The target was an Rrf2 family transcriptional regulator: MRISQKLDYASRAMVHLARKHDGQSVVRADDIAESEAIPSSFLAQILHELKRTGLVTSRRGKTGGWKLASAPAETTLLSVVEALEPESLGQHFDTSGDSGAAVSKTWEEVRQISREILEKHTLESMATSAEPMFYI

The starting binder was a nanobody, numbered sequentially along its chain: EVQLVESGGGLVQTGDSLRLSCAASGSSGGFNGYAWFRQAPGKQRELVARVFGNGSTYYADFAKVRFTISRDTAKQTVYLQMSSLRPEDTAVYYCAVVGDDGRYWGQGTQVTVSS

Structure prediction before any mutation:
């Protein structure tokens, strides 16, 4: 299993949008990039890809920006992975050769455990996972 | 304007199968994703399944084994094949689509599963 830089940055952007989510407001790409330490040109590519998946929508123009297409509680980190890079959870290998079935079964088990972990984390839960305690 | 027409709901018995359809129209740029949600009486609307713009799919845990989402991009139609239905699947099922400017909902179709 391999988490790409694109997927890591996309996940940060999605959680950021979830934190700002009110159903109406959009967030500027520049603000996302600054807040999440994502290179601006790379974020632009990521946001357009997320839009093509249906995970985000955008508003054009000077007051434009980006927002989630669904409520934060409706989207898990697994769904972000499945939308952008389903292959990052591991490949399916054929079962050829004397040992192929047994080895493939082990890879599928690892894949399923990884999916279970990612499914537990909604954008909502990640967005509410804490202000630093020293701000009290 | 975006319009969604759901069909295929009805009253069925435990163990039966049912196929829901949702035809979408009205977006000149097409749609970037399709989903099915459901809402049982007194409960919050919950995701059942989605198909993303790239064709990959995502299912809620209760749907993984028994339900299949599919789409026909030429017809702009999304389907939900439901099998091994149980009384707890009783709900209004809504399709949703993502266009350029936001998400749109259908009116819903009732699915009722009797014992």
């Amino acid at each position: 299993m391999r988490i790409s830089q694109k997927l890591d940055y996309a996940s940060r952007a999605m959680v950021h949008l979830a934190r700002k989510h009110d159903g109406q407001s959009v967030v500027r790409a520049d603000d996302i990039a600054e807040s999440e330490a994502i290179p601006s040109s790379f974020l632009a590519q990521i946001l357009h890809e997320l839009k093509r998946t249906g995970l985000v929508t955008s508003r054009r123009g000077k007051t434009g920006g980006w927002k989630l297409a669904s409520a934060p509680a409706e989207t898990t980190l697994l769904s972000v992975v499945e939308a952008l890079e389903p292959e990052s959870l591991g490949q399916h290998f054929d079962t050829s050769g004397d040992s192929g079935a047994a080895v493939s079964k082990t890879w599928e088990e690892v894949r399923q455990i990884s999916r279970e972990i990612l499914e537990k984390h909604t954008l909502e839960s990640m967005a509410t996972s804490a202000e630093p305690m020293f701000y009290i | 304007e975006v319009q969604l027409v759901e069909s295929g709901g009805g009253l069925v018995q435990t163990g039966d199968s049912l196929r829901l359809s949702c035809a979408a129209s009205g977006s000149s740029g097409g749609f970037n994703g399709y989903a099915w949600f459901r809402q049982a009486p007194g409960k919050q609307r919950e995701l059942v399944a989605r198909v993303f713009g790239n064709g990959s799919t995502y299912y809620a845990d209760f749907a993984k084994v028994r339900f299949t989402i599919s789409r026909d991009t030429a017809k702009q139609t999304v389907y939900l094949q439901m099998s091994s239905l149980r009384p707890e699947d009783t709900a209004v099922y809504y399709c949703a689509v993502v266009g350029d400017d936001g998400r749109y909902w259908g009116q819903g179709t009732q699915v009722t599963v009797s014992s």

Every structure and binding outcome here was computed, and nothing was measured.

The first mutant changed the binder's Asp100 to Glu and Asp101 to Asn, both in CDR3. Predicted binding after these mutations was far weaker. Asp100 had lightly contacted the target's Lys51, Thr57 and Ser58, and Asp101 had grazed Thr57. The mutant could not be placed reliably on the target, a loss those faint contacts did not explain. The starting design remained the current lead.

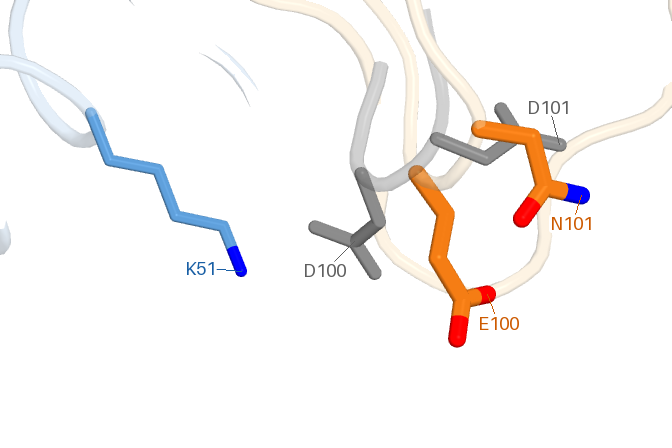
Asp100 to Glu and Asp101 to Asn near target Lys51, with old side chains gray, new ones orange and target residues blue. In every panel, a dashed line is a polar contact in that particular model; some don't hold up in repeat predictions, and the text doesn't count them.

With Phe52 to Leu and Ser56 to Arg, in CDR2, affinity was expected to increase. The smaller leucine kept phenylalanine's contacts with the target's Leu55, Glu82 and Ala83, giving up Ser79. Position 56 traded a hydrogen bond to the backbone of target Glu82 for packing against Glu82 and Pro86, bringing a positive charge near an acidic side chain.

Elsewhere, the binder's Asn32, Arg50 and Asn54 gained hydrogen bonds to the target backbone, while its Tyr58 left the target's Thr76, Leu78 and Ser79. Both mutations were carried forward, though this comparison could not divide the credit.

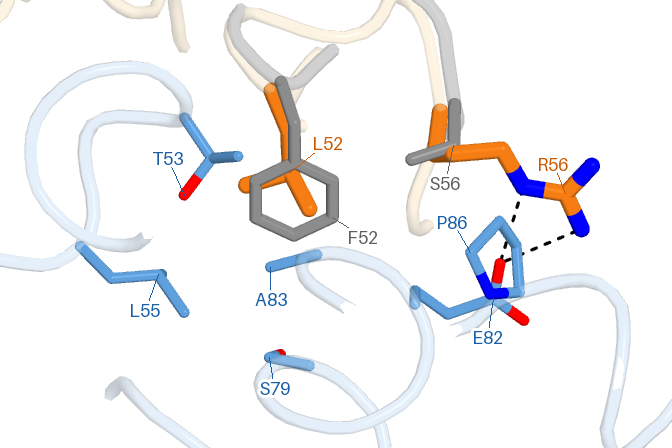
Phe52 to Leu and Ser56 to Arg, with target Leu55, Ser79, Glu82, Ala83 and Pro86.

Gly33 to Ala, in CDR1, improved modelled affinity over the current lead. Glycine had made no consistent contact, whereas alanine brushed the target's Thr53 and Gly54. The binder's Arg50 gained a hydrogen bond to target Ser79, and its Asn32 lost one to target Gly54. The added methyl may have filled a small gap or steadied the loop. Ala33 was kept.

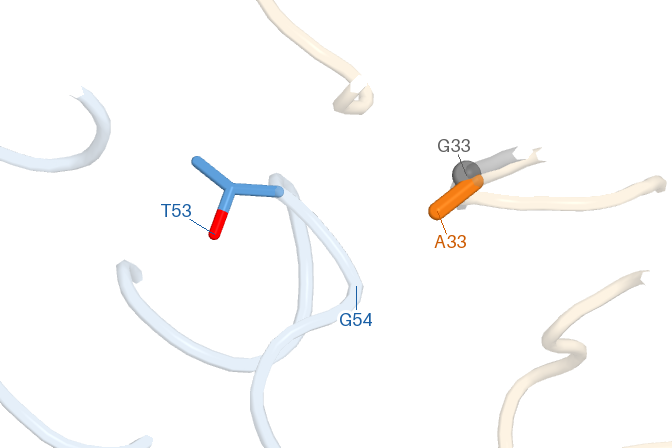
Gly33 to Ala beside target Thr53 and Gly54.

Binding after Arg56 to Ala, in CDR2, was predicted to be about the same. Arginine had rested against the target's Glu82 and Pro86, forming a salt bridge with Glu82, which alanine only just reached. But arginine had also sat near the target's Arg115, so repulsion may have offset the attraction. The current lead kept Arg56.

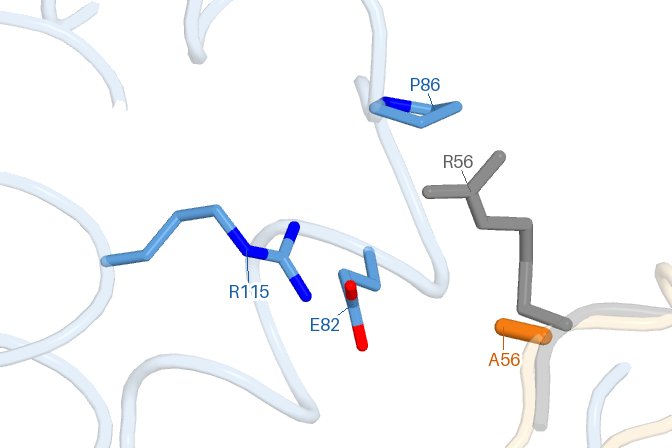
Arg56 to Ala, with target Glu82, Pro86 and Arg115.

When CDR2 took Asn54 to Leu and Tyr58 to Asn, computed affinity fell sharply. Asn54 had touched the target's Thr53 and hydrogen-bonded to the backbone at Glu82 and Ala83. Leucine, whose side chain cannot make such bonds, merely grazed Ala83. Position 58 exchanged packing against target Glu119 for a hydrogen bond to Ser79, while the binder's Arg50 lost its bond to that serine and its Leu52 lost contact with Ala83. Either mutation could have done the damage, and neither was kept.

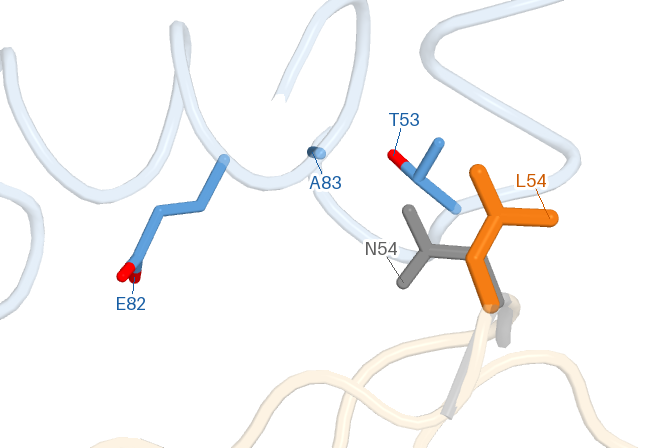
Asn54 to Leu, with target Thr53, Glu82 and Ala83.

Tyr58 to His in CDR2, together with Arg103 to Phe in CDR3, left predicted affinity greatly diminished versus the current lead. Tyr58 had leaned on the target's Glu119, and Arg103 had made a hydrogen bond to target Ser70 and a salt bridge with Glu74. No dependable complex emerged, and the mutant was set aside. Phenylalanine's inability to make those polar contacts was a plausible cause, although histidine may have contributed.

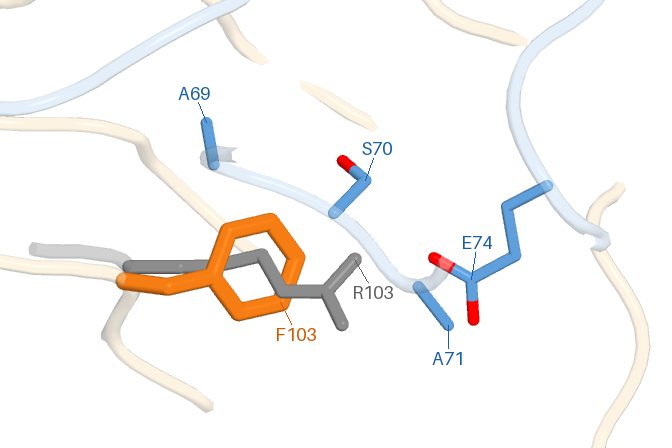
Arg103 to Phe overlaid on the earlier design's pose, with target Ala69, Ser70, Ala71 and Glu74.

After Leu52 to Met in CDR2 and Asp100 to Gln in CDR3, modelled binding was much weaker. Leu52 had nestled against the target's Thr53, Leu55 and Ala83. Asp100 had by now settled against target Lys51, with a backbone-to-backbone hydrogen bond to Ser58. The longer, more flexible replacements may have fitted poorly, but the mutant's placement was too uncertain to tell. The current lead stood.

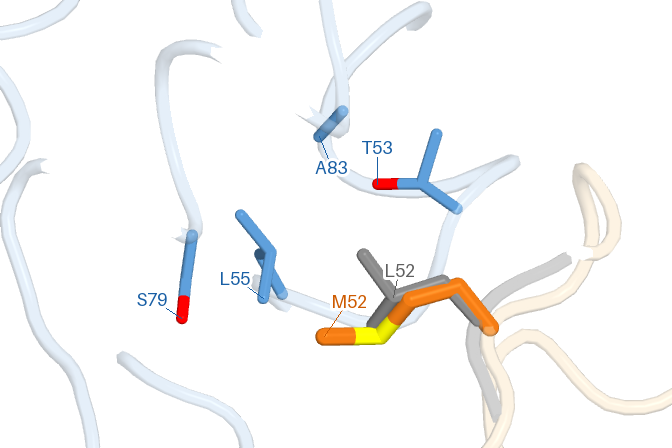
Leu52 to Met overlaid on the earlier design's pose, with target Thr53, Leu55, Ser79 and Ala83.

With Ala33 to Ile in CDR1 and Gly102 to Ser in CDR3, affinity was expected to drop steeply. Ala33 had lightly touched the target's Thr53 and Gly54, and Gly102 had skimmed its Thr57. The mutant found no convincing position on the target and was dropped. Branched isoleucine may have been too bulky where a methyl fitted, but it was not tested alone.

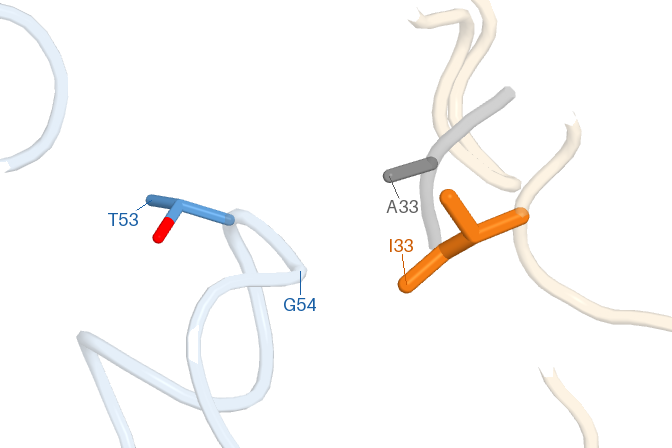
Ala33 to Ile beside target Thr53 and Gly54.

Gly99 to Asn and Gly102 to Ala, both in CDR3, raised computed affinity above that of the current lead. Both positions grazed the target's Thr57 before and after, so the contacts offered no explanation. Replacing two flexible glycines may have helped the loop hold its shape. The pair was carried forward.

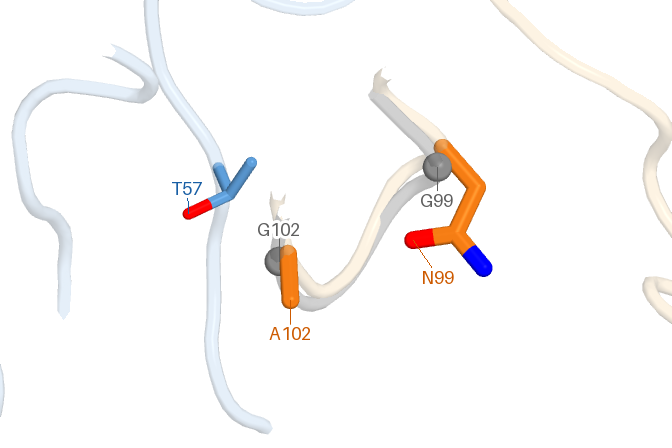
Gly99 to Asn and Gly102 to Ala near target Thr57.

Binding after Asn54 to Tyr and Arg56 to Gly, in CDR2, was predicted to be weaker. Tyrosine lay against the target's Arg52 and hydrogen-bonded to it, replacing asparagine's bonds to the backbone of target Glu82 and Ala83. Glycine gave up arginine's packing against Glu82 and Pro86, and the binder's Leu52 lost touch with Ala83. Since alanine had been tolerated at 56, suspicion fell on position 54, though glycine could also have loosened the loop. Neither mutation was kept.

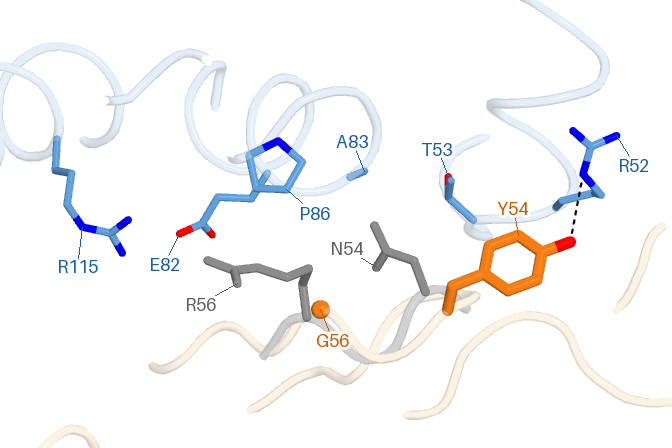
Asn54 to Tyr and Arg56 to Gly, with target Arg52, Glu82, Ala83 and Pro86.

When CDR1 took Ala33 to Pro, modelled affinity decreased greatly. Alanine had sat against the target's Gly54, and with proline no reliable arrangement was found. Proline restricts the backbone and removes its amide hydrogen, either of which might have distorted the loop. Ala33 stayed.

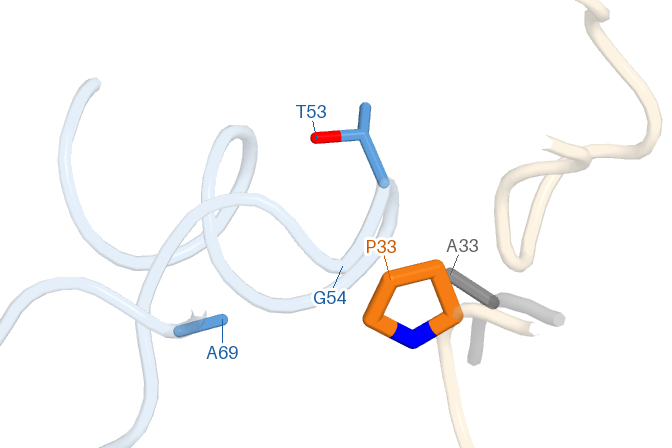
Ala33 to Pro, with target Thr53, Gly54 and Ala69.

Leu52 to Phe, restoring the starting residue in CDR2, lowered predicted affinity relative to the current lead. Leucine had contacted the target's Leu55 and Ala83, and the ring reached Thr53, Ser79 and Glu82 as well. But the binder's Asn54 lost its hydrogen bond to Glu82, and its Arg56 lost its packing there. Its Tyr58 moved from target Glu119 back to Thr76, Leu78 and Ser79. The larger side chain apparently gained contacts at its neighbours' expense, and Leu52 was retained.

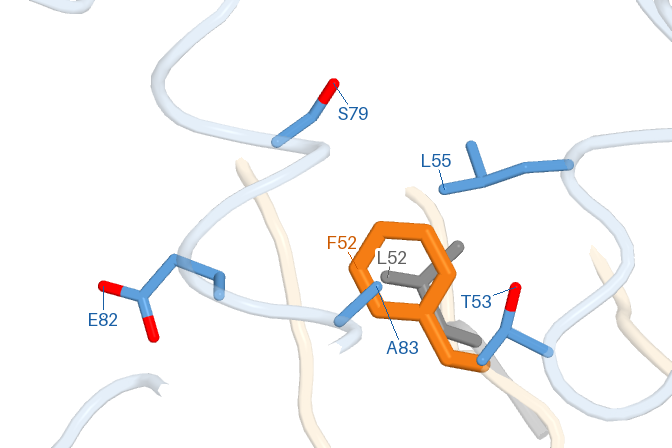
Leu52 to Phe, with target Thr53, Leu55, Ser79, Glu82 and Ala83.

After Gly53 to Leu, also in CDR2, computed binding was far weaker. The glycine's backbone had hydrogen-bonded to that of the target's Thr53, and the mutant yielded no trustworthy complex. Such a close approach may have left no room for leucine, or required a turn that suited glycine. Gly53 remained.

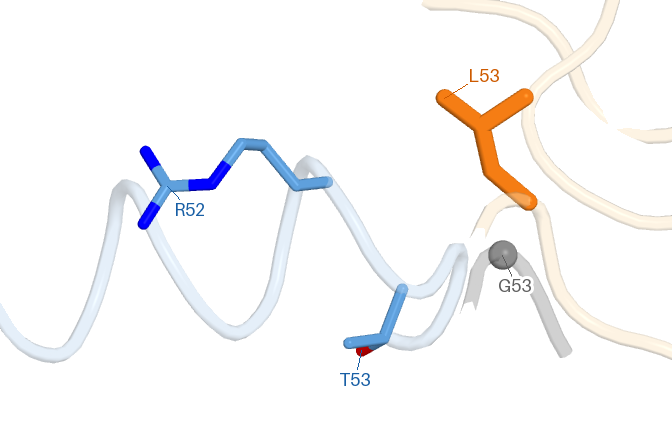
Gly53 to Leu beside target Arg52 and Thr53.

With Val98 to Ile, in CDR3, affinity was expected to stay roughly put. Both branched hydrophobic side chains rested on the target's Gly54 and Ala69, although the binder's Leu52 lost contact with target Leu55. The extra carbon brought no evident benefit, and the current lead kept valine.

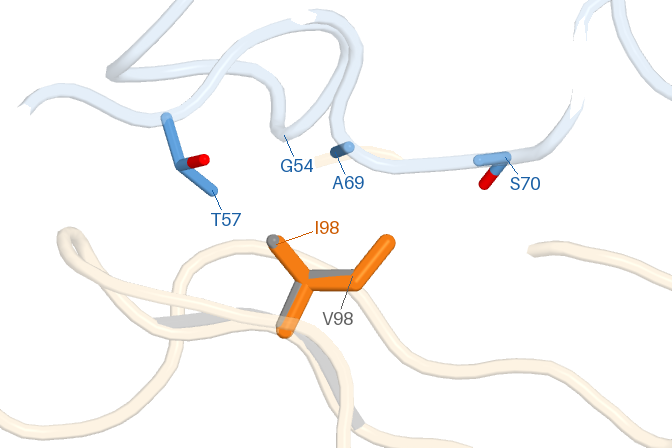
Val98 to Ile, with target Gly54, Thr57, Ala69 and Ser70.

Val98 to Asn and Asn99 to Thr, in CDR3, left modelled affinity far below that of the current lead. Valine had covered the target's Gly54 and Ala69, while Asn99 had only brushed its Thr57. The mutant had no well-defined placement and was discarded. Polar asparagine may have suited that nonpolar contact poorly, though threonine could also have disturbed the loop.

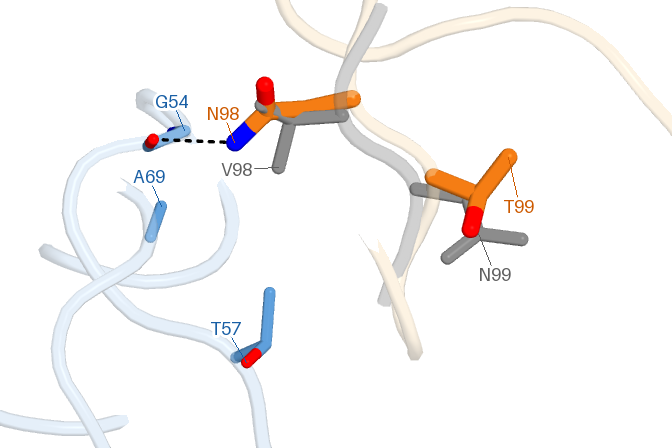
Val98 to Asn and Asn99 to Thr, with target Gly54, Thr57 and Ala69.

The best design overall carried Gly33 to Ala, Phe52 to Leu, Ser56 to Arg, Gly99 to Asn and Gly102 to Ala. Its interface was modelled with confidence, and it was predicted to bind far better than the start: EVQLVESGGGLVQTGDSLRLSCAASGSSGGFNAYAWFRQAPGKQRELVARVLGNGRTYYADFAKVRFTISRDTAKQTVYLQMSSLRPEDTAVYYCAVVNDDARYWGQGTQVTVSS

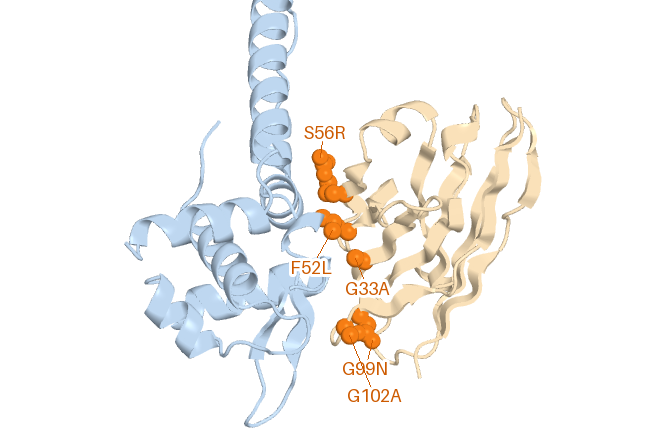
The final complex, with the target pale blue, the binder pale orange and side chains that differ from the start as orange spheres.

So what did this target want from a binder? The predictions favored modest nonpolar side chains around its Gly54 and Leu55: alanine at binder position 33, leucine over phenylalanine at 52, and valine or isoleucine at 98. They favored keeping hydrogen bonds to the target backbone through the binder's Gly53 and probably Asn54, while position 56 accepted arginine or alanine.

In CDR3, they favored Asn99 with Ala102, and retaining Asp100, Asp101 and a positive Arg103 facing target Glu74, though that evidence came from paired mutations. The binder's Tyr58 met target Glu119, and its Asn32, Phe37, Arg50 and Lys64 made contacts whose importance went untested. The predictions argued against proline at 33 and bulk at 53 and, less certainly, against large side chains at 33 or 54 and a polar one at 98.